The binding site on this DNA-binding protein from Campylobacterales poses a problem of mixed chemistry. Its helices display a stretch of aliphatic and aromatic side chains, with lysines, threonines and acidic residues close by. A binder has to cover the oily surface snugly while leaving each nearby charge either a partner or access to water. All structures and binding effects described here are computed predictions, not measurements.

Target sequence: MEISDIFNILHNAVESQQNGKKISHKEMATRLGVSMRTYQDWRIGNSKPQVVTAIFAMLGALEEDDLVRVVKKITKKAGK

Starting minibinder, 65 residues: MSLEEIKEESLEVLLDVAESSKDLSEKFAEIIASYVSKIAKAIRDGDEEKAEKYLEEFKEEVKKQ

Co-folded model of the target and the binder:
């Protein structure tokens, strides 16, 4: 399982918490305090040290019920 | 252990569990989510001591499986 897979799962989970309203890559990059280019690099698997910090910021923004769903998705993705 | 190391190790534990488990029970998934939430919030708060404590508890809980 790649870090980018976890990152994409978390992006979708944050969108789901906002009643399914789409969050653009630009909007998410703004929330995380990084450039849109950096955010897009993370999505395609160009790992940087900062991506781990972004992952934990998104993990901390999720309510636990949604985080349970994220954990299950990570497990299903890894099990392939 | 530094906050950076705690982040990296917490993610390694999560990935190790995900890769070793074919079928997570609902209860185990809830336990994992609870610890990940606690660690993430401690990191957000800059509370290195709590983040490390929760990471160690997370590791012990995973070993019981």
């Amino acid at each position: 399982m790649e870090i980018s897979d976890i990152f994409n799962i978390l992006h979708n989970a944050v969108e789901s918490q906002q009643n399914g309203k789409k969050i653009s890559h630009k909007e998410m990059a703004t929330r995380l305090g990084v450039s849109m280019r950096t955010y897009q690099d993370w999505r395609i698997g160009n790992s940087k040290p900062q991506v781990v910090t972004a992952i934990f910021a998104m993990l901390g923004a999720l309510e636990e019920d949604d985080l349970v769903r994220v954990v299950k998705k990570i497990t299903k993705k890894a099990g392939k | 252990m530094s906050l950076e190391e705690i982040k990296e190790e917490s993610l390694e534990v999560l990935l190790d569990v995900a890769e070793s488990s074919k079928d997570l029970s609902e209860k185990f998934a809830e336990i994992i989510a609870s610890y990940v939430s606690k660690i993430a919030k401690a990191i957000r708060d800059g509370d290195e001591e709590k983040a490390e404590k929760y990471l160690e508890e997370f590791k012990e809980e995973v070993k019981k499986q």

The binder meets the site with two helices and the loop between them. Every edit is to the binder, and each mutant is built from and compared with the running best, initially the starting design.

## Mutant 1: positions 11, 19 and 33

From what the model says, combining p.Leu11Phe, p.Glu19His and p.Ala33Leu likely diminishes binding greatly. In the running best, Leu11 nestles against target Val52, Ile55 and Phe56, Ala33 meets target Leu67 and Val68, and Glu19 only grazes the surface. The mutant cannot be placed reliably. Crowding is plausible, but no single edit can be blamed.

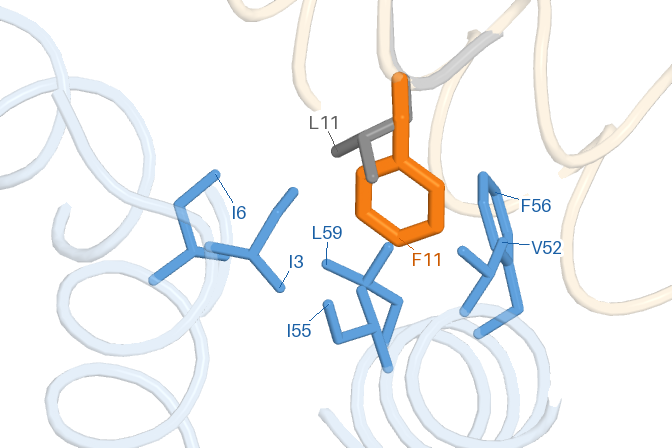
The p.Leu11Phe edit overlaid on the earlier pose, with the old side chain gray, the new one orange and target residues, including Val52, Ile55 and Phe56, blue. The close-ups each come from a single predicted structure, whose polar contacts are dashed; the text counts only contacts that most of the models share.

## Mutant 2: positions 7, 26 and 30

Swap in p.Lys7Asn, p.Glu26Lys and p.Glu30Gln, and the binder ends up with far weaker predicted binding. Lys7 originally hydrogen-bonds to target Thr53, Glu26 forms a salt bridge with target Lys72, and Glu30 rests on target Val68. No dependable complex emerges. The charge reversal at 26 is a reasonable suspect, since it would turn an attraction into a repulsion.

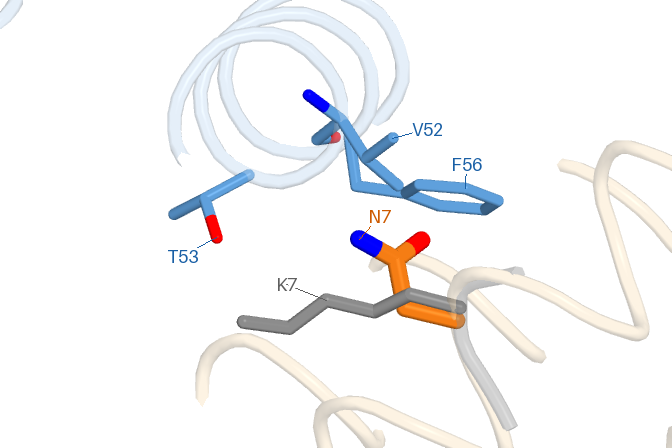
The p.Lys7Asn edit overlaid on the earlier pose, beside target Val52, Thr53 and Phe56.

## Mutant 3: position 8

The p.Glu8Gln variant brings no predicted gain or loss, and is not kept. Glutamate and glutamine both just brush target Val52, suggesting that the charge at this marginal spot on the first helix matters little.

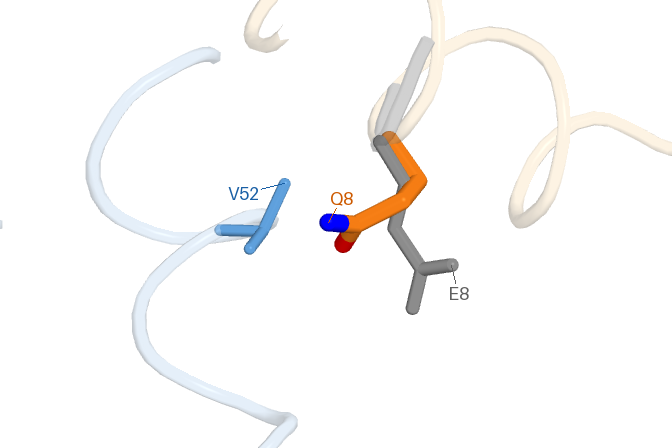
The p.Glu8Gln edit beside target Val52.

## Mutant 4: position 11

For p.Leu11Met, the prediction against the target is a large regression from the running best. Leucine sits against target Val52, Ile55 and Phe56, whereas with methionine the binder's placement becomes uncertain. Both residues are nonpolar, so oiliness alone seems insufficient here. The flexible, unbranched methionine may offer a less well-defined packing surface.

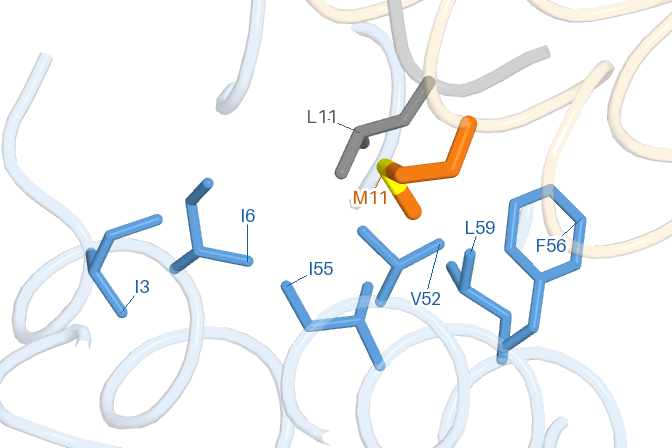
The p.Leu11Met edit among target Ile6, Val52, Ile55 and Phe56.

## Mutant 5: positions 36, 37 and 43

The binding outcome for p.Val36Asn, p.Ser37Tyr and p.Ile43Met, compared with the running best, is a large predicted loss. Beforehand, Val36 contacts target Leu59 and Leu67, Ser37 skims that same Leu67, and Ile43 leans on target Phe56. The new contacts cannot be read reliably. Burying a polar amide against leucines could be costly, as could finding room for a tyrosine next door.

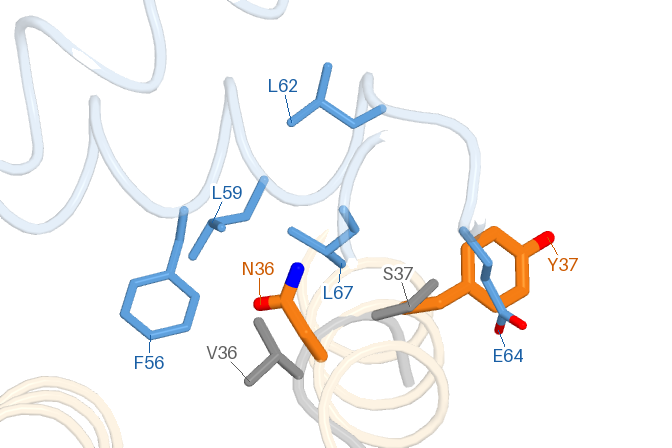
The p.Val36Asn and p.Ser37Tyr edits overlaid on the earlier pose, near target Phe56, Leu59 and Leu67.

## Mutant 6: position 24

According to the model, p.Leu24His likely diminishes binding. Leu24 reaches from the binder's loop to target Thr75, while the histidine version has no well-defined bound position. A flat, polar imidazole may replace that aliphatic contact poorly, or may unsettle the loop itself.

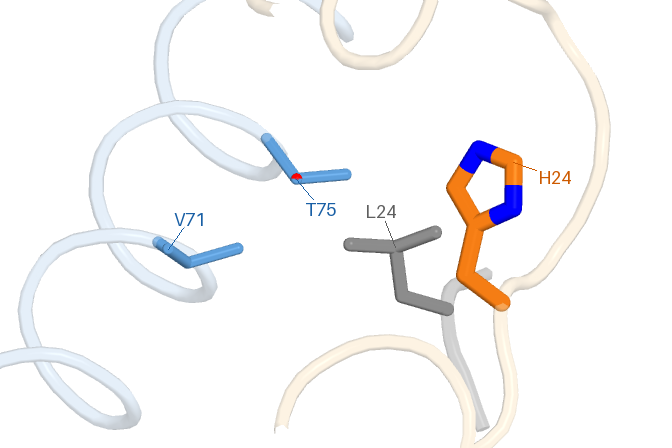
The p.Leu24His edit overlaid on the earlier pose, near target Val71 and Thr75.

## Mutant 7: positions 21, 24 and 33

Swap in p.Ser21Asp, p.Leu24Asn and p.Ala33Lys, and the binder is expected to end up much weaker. Leu24 normally lies against target Thr75, which Ser21 only brushes, and Ala33 faces target Leu67 and Val68. With no trustworthy structure for the mutant, one inference is that it trades nonpolar contacts for groups that are expensive to take out of water.

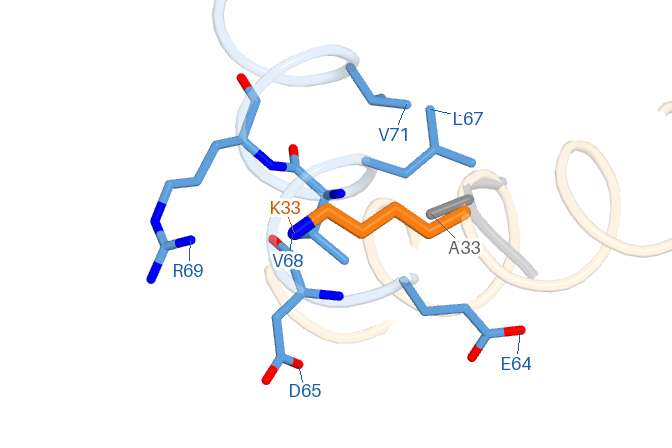
The p.Ala33Lys edit overlaid on the earlier pose, near target Glu64, Leu67 and Val68.

## Mutant 8: positions 15, 18 and 19

The variant with p.Leu15Phe, p.Ala18Arg and p.Glu19Ala is one to drop, with far worse predicted binding. Leu15 starts against target Met1 and Ile6, Ala18 against target Ile74, and Glu19 at the fringe by target Met1 and Ala78. The mutant's docking is unresolved. A long, charged arginine looks awkward against isoleucine, though the other edits may contribute.

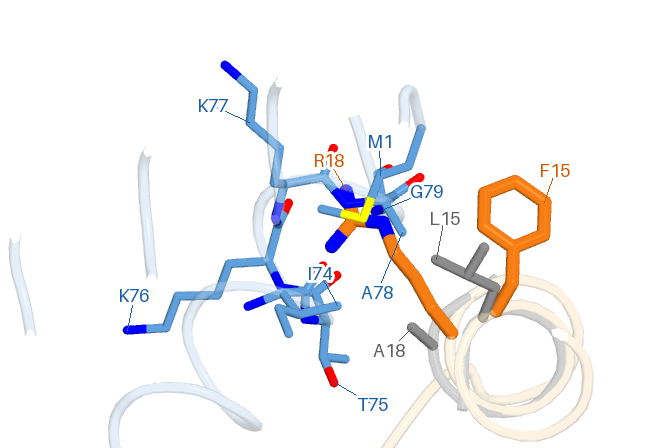
The p.Ala18Arg and p.Leu15Phe edits overlaid on the earlier pose, near target Met1, Ile74 and Ala78.

## Mutant 9: positions 10, 18 and 32

Together, p.Ser10Gly, p.Ala18Val and p.Ile32Gln register as a steep predicted regression from the running best. The original residues contact target Phe56, Ile74 and Val71, respectively, and no reliable arrangement is found for their replacements. Each edit carries a possible cost: glycine destabilizes helices, valine adds bulk close to the backbone, and glutamine makes an oily contact polar.

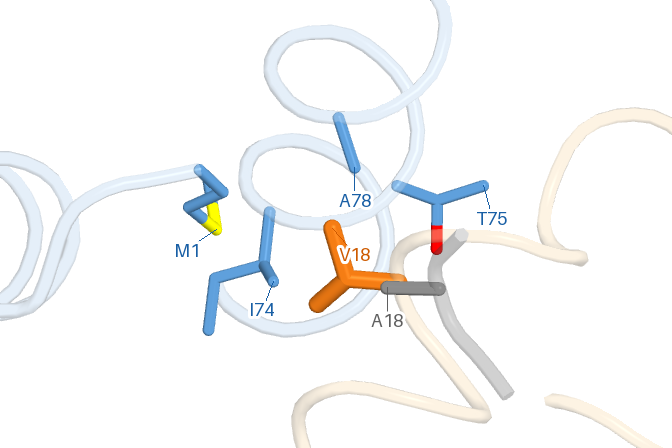
The p.Ala18Val edit overlaid on the earlier pose, near target Ile74, Thr75 and Ala78.

## Mutant 10: position 27

The modelled binding outcome for p.Lys27Glu, set against the running best, is a wash, and Lys27 stays. Neither side chain keeps a lasting contact with the target, which probably explains why even a charge reversal is tolerated.

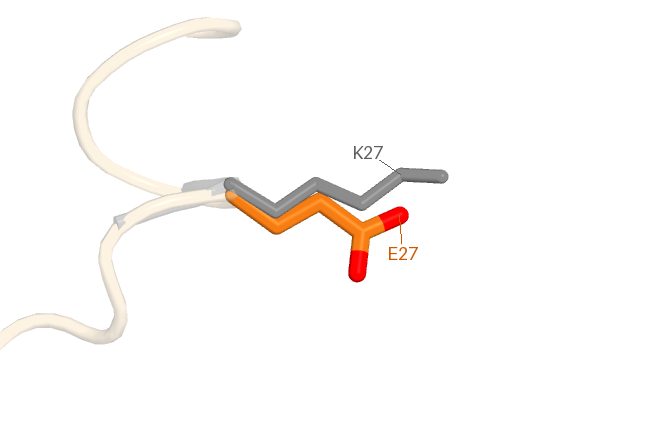
The p.Lys27Glu edit, with no target residue near enough to draw.

## Mutant 11: positions 11, 30 and 40

From what the model says, p.Leu11Phe with p.Glu30Met and p.Ala40Leu likely weakens binding sharply. The edits alter contacts with the target's Val52, Ile55 and Phe56 patch, its Val68 and its Leu59, respectively, and leave the binding geometry uncertain. Leucine may be too large for the space Ala40 occupies. Phenylalanine at 11 again comes with other edits, so its own effect is unknown.

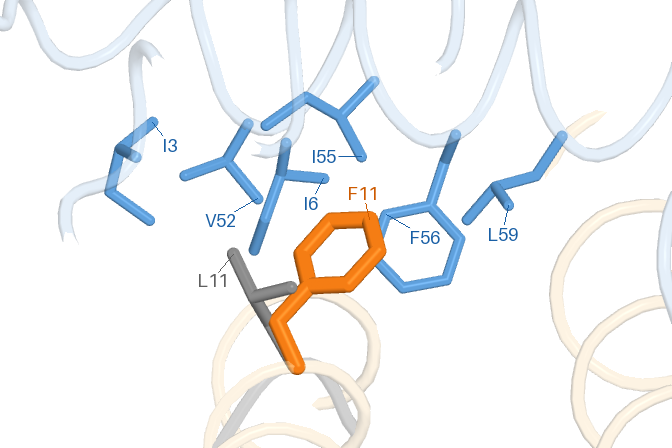
The p.Leu11Phe edit overlaid on the earlier pose, among target Val52, Ile55, Phe56 and Leu59.

## Mutant 12: positions 7, 11 and 40

Put in p.Lys7Glu, p.Leu11Ala and p.Ala40Gly, and the binder comes out far weaker in the prediction. Lys7 and Leu11 jointly cover target Val52 and Phe56, while Ala40 touches target Leu59. The mutant has no convincing bound arrangement. Trimming side chains probably removes useful packing, and glutamate would bring a carboxylate close to an oily patch.

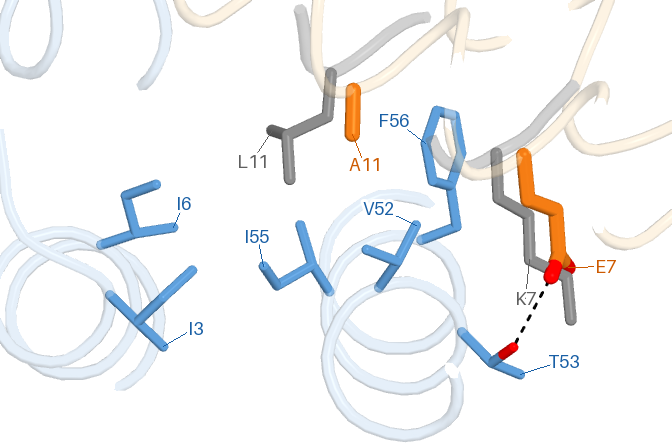
The p.Leu11Ala and p.Lys7Glu edits near target Val52, Thr53, Ile55 and Phe56.

## Mutant 13: position 33

The p.Ala33Tyr variant is dropped, as it is computed to bind the target far worse. Alanine's methyl group fits against target Leu67 and Val68, but with tyrosine the model cannot settle on a complex. The helices probably approach too closely here for a large side chain. That reading also fits the losses involving leucine and lysine at 33, although neither was tested alone.

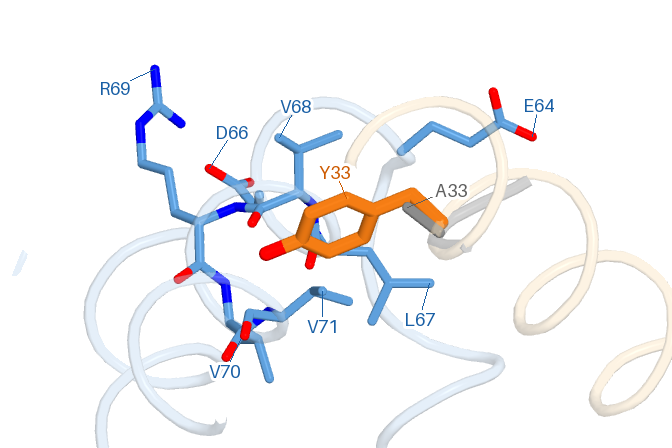
The p.Ala33Tyr edit overlaid on the earlier pose, near target Leu67, Val68 and Val71.

## Mutant 14: positions 7, 22 and 30

For p.Lys7Leu, p.Lys22Pro and p.Glu30Arg, the prediction against the target is an improvement on the running best, and all three are carried forward. Leu7 gives up lysine's hydrogen bond to target Thr53 but still lies against that residue and target Phe56, now without a charge. In the loop, Lys22 has no steady partner, whereas Pro22 lightly touches target Thr75, Lys76 and Gly79 and may stiffen the backbone.

Arg30 keeps the contact with target Val68 and adds salt bridges to target Glu64 and Asp65, putting a positive charge beside an acidic patch. Elsewhere, binder Ile43 loses its contact with target Phe56. The charge pairing is an appealing explanation, but the credit cannot be divided among the edits.

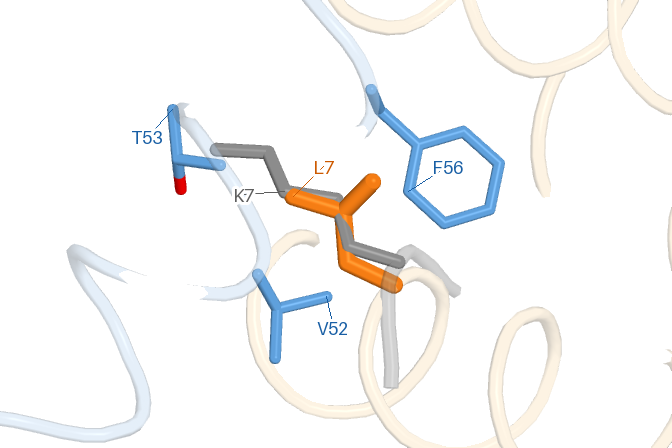
The p.Lys7Leu edit beside target Val52, Thr53 and Phe56.

## Mutant 15: positions 11, 19 and 30

The binding outcome for p.Leu11Ile, p.Glu19Gln and p.Arg30Phe, relative to the new running best, is a heavy predicted loss. In that design, Leu11 rests on target Val52 and Glu19 skims target Ala78. The mutant's geometry is unreliable, but phenylalanine cannot reproduce Arg30's salt bridges to target Glu64 and Asp65. Isoleucine's branch near the backbone may also fit poorly at 11.

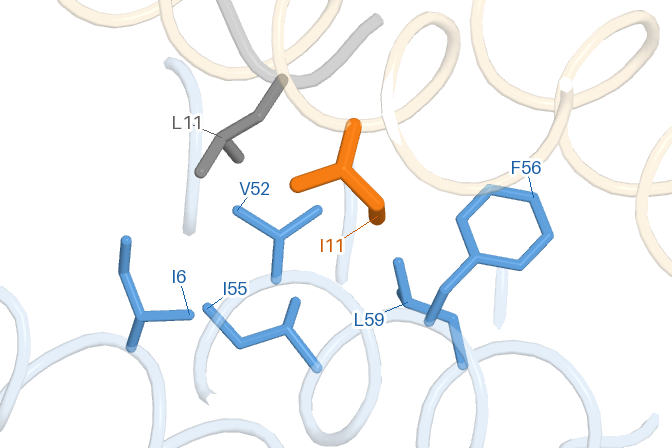
The p.Leu11Ile edit among target Ile6, Val52, Ile55 and Phe56.

## Mutant 16: position 43

By the model's account, p.Ile43Leu likely has no appreciable effect on binding, so it is left behind. Ile43 lacks a persistent contact, while Leu43 reaches target Thr53 and Phe56, and binder Glu8 settles against target Val52. The added contacts do not explain the flat result, a reminder that touching more surface need not help.

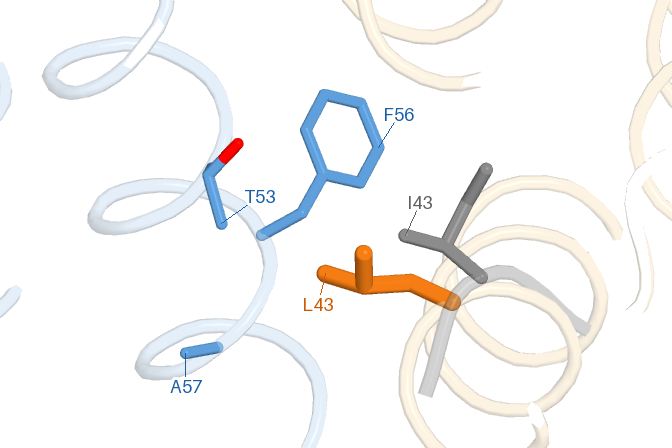
The p.Ile43Leu edit near target Thr53, Phe56 and Ala57.

## Mutant 17: position 29

Swap in p.Ala29Val and the design ends up a weaker predicted binder. Ala29 lies against target Lys72, and valine keeps that contact while also reaching target Val71. The contacts alone do not account for the decline. Valine's lower helix propensity, or its bulk in a narrow gap, may outweigh the extra packing.

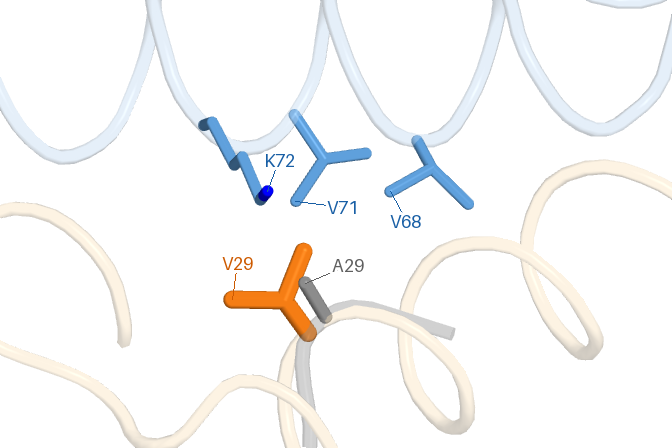
The p.Ala29Val edit beside target Val68, Val71 and Lys72.

## Mutant 18: position 11

The p.Leu11Tyr variant is a keeper, predicted to bind the target better, and becomes the running best. Just before this edit, Leu11 packs only against target Val52. Tyr11 retains that contact and extends to target Ile6, Lys48, Ile55 and Phe56. As the sole edit, it earns the credit. Its broad, rigid ring plausibly spans the patch in a way that flexible methionine does not, and its hydroxyl may suit the polar border. Methionine and phenylalanine were tried in the starting background, however, so neither gives a clean comparison.

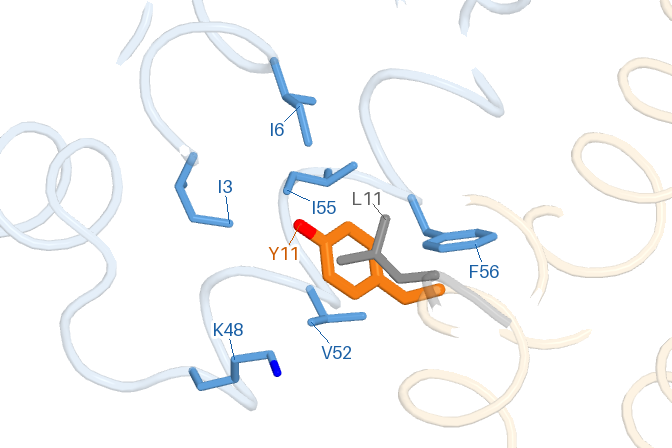
The p.Leu11Tyr edit among target Ile6, Lys48, Val52, Ile55 and Phe56.

## Mutant 19: position 19

Against the target, p.Glu19Gln registers as essentially no predicted change from the running best, and is not adopted. Either side chain only grazes target Ala78, so the charge seems dispensable. Binder Leu7 also loses a contact with target Val52, without evident cost.

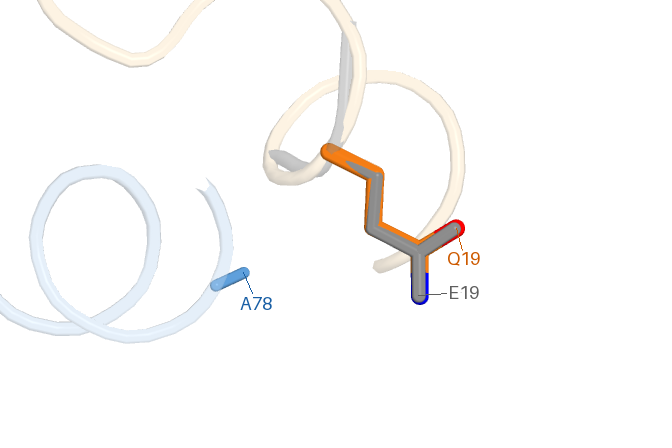
The p.Glu19Gln edit beside target Ala78.

## The resulting design

The best design overall is mutant 18, which carries p.Lys7Leu, p.Leu11Tyr, p.Lys22Pro and p.Glu30Arg. It is predicted to bind far better than the start, and its interface is modelled with confidence.

Final sequence: MSLEEILEESYEVLLDVAESSPDLSEKFARIIASYVSKIAKAIRDGDEEKAEKYLEEFKEEVKKQ

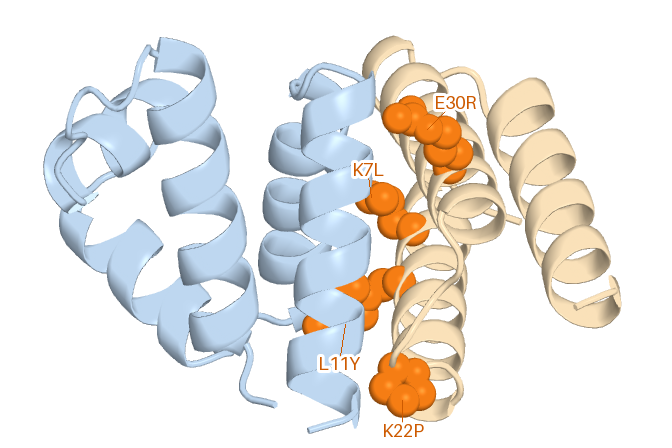
The whole final complex, with the target pale blue, the binder pale orange and side chains that differ from the start as orange spheres.

## What this target wants

On the binder's first helix, the predictions favor broad coverage of the target's Val52, Ile55 and Phe56 patch. Tyrosine at 11 has the clearest individual support, with leucine at 7 and serine at 10 alongside it. Shape appears to matter, since methionine at 11 fares badly despite being nonpolar.

Along the rest of the interface, the favored design mixes small and larger aliphatic residues. Alanine is preferred over valine at 29 and over tyrosine at 33, facing the target helix that carries Leu67 through Lys72. In the loop, leucine at 24 is preferred over histidine against target Thr75. Binder Ala18, Ile32, Val36 and Ala40 continue the nonpolar face, though the case for keeping them rests on combined edits.

At the margins, the favored charges are complementary: binder Glu26 pairs with target Lys72, and binder Arg30, introduced together with Leu7 and Pro22, pairs with target Glu64 and Asp65. The single edits at binder positions 8, 19, 27 and 43 make little computed difference. The predictions argue against adding bulk where the helices meet closely, putting amides or charges into the oily center, and giving up the salt bridges.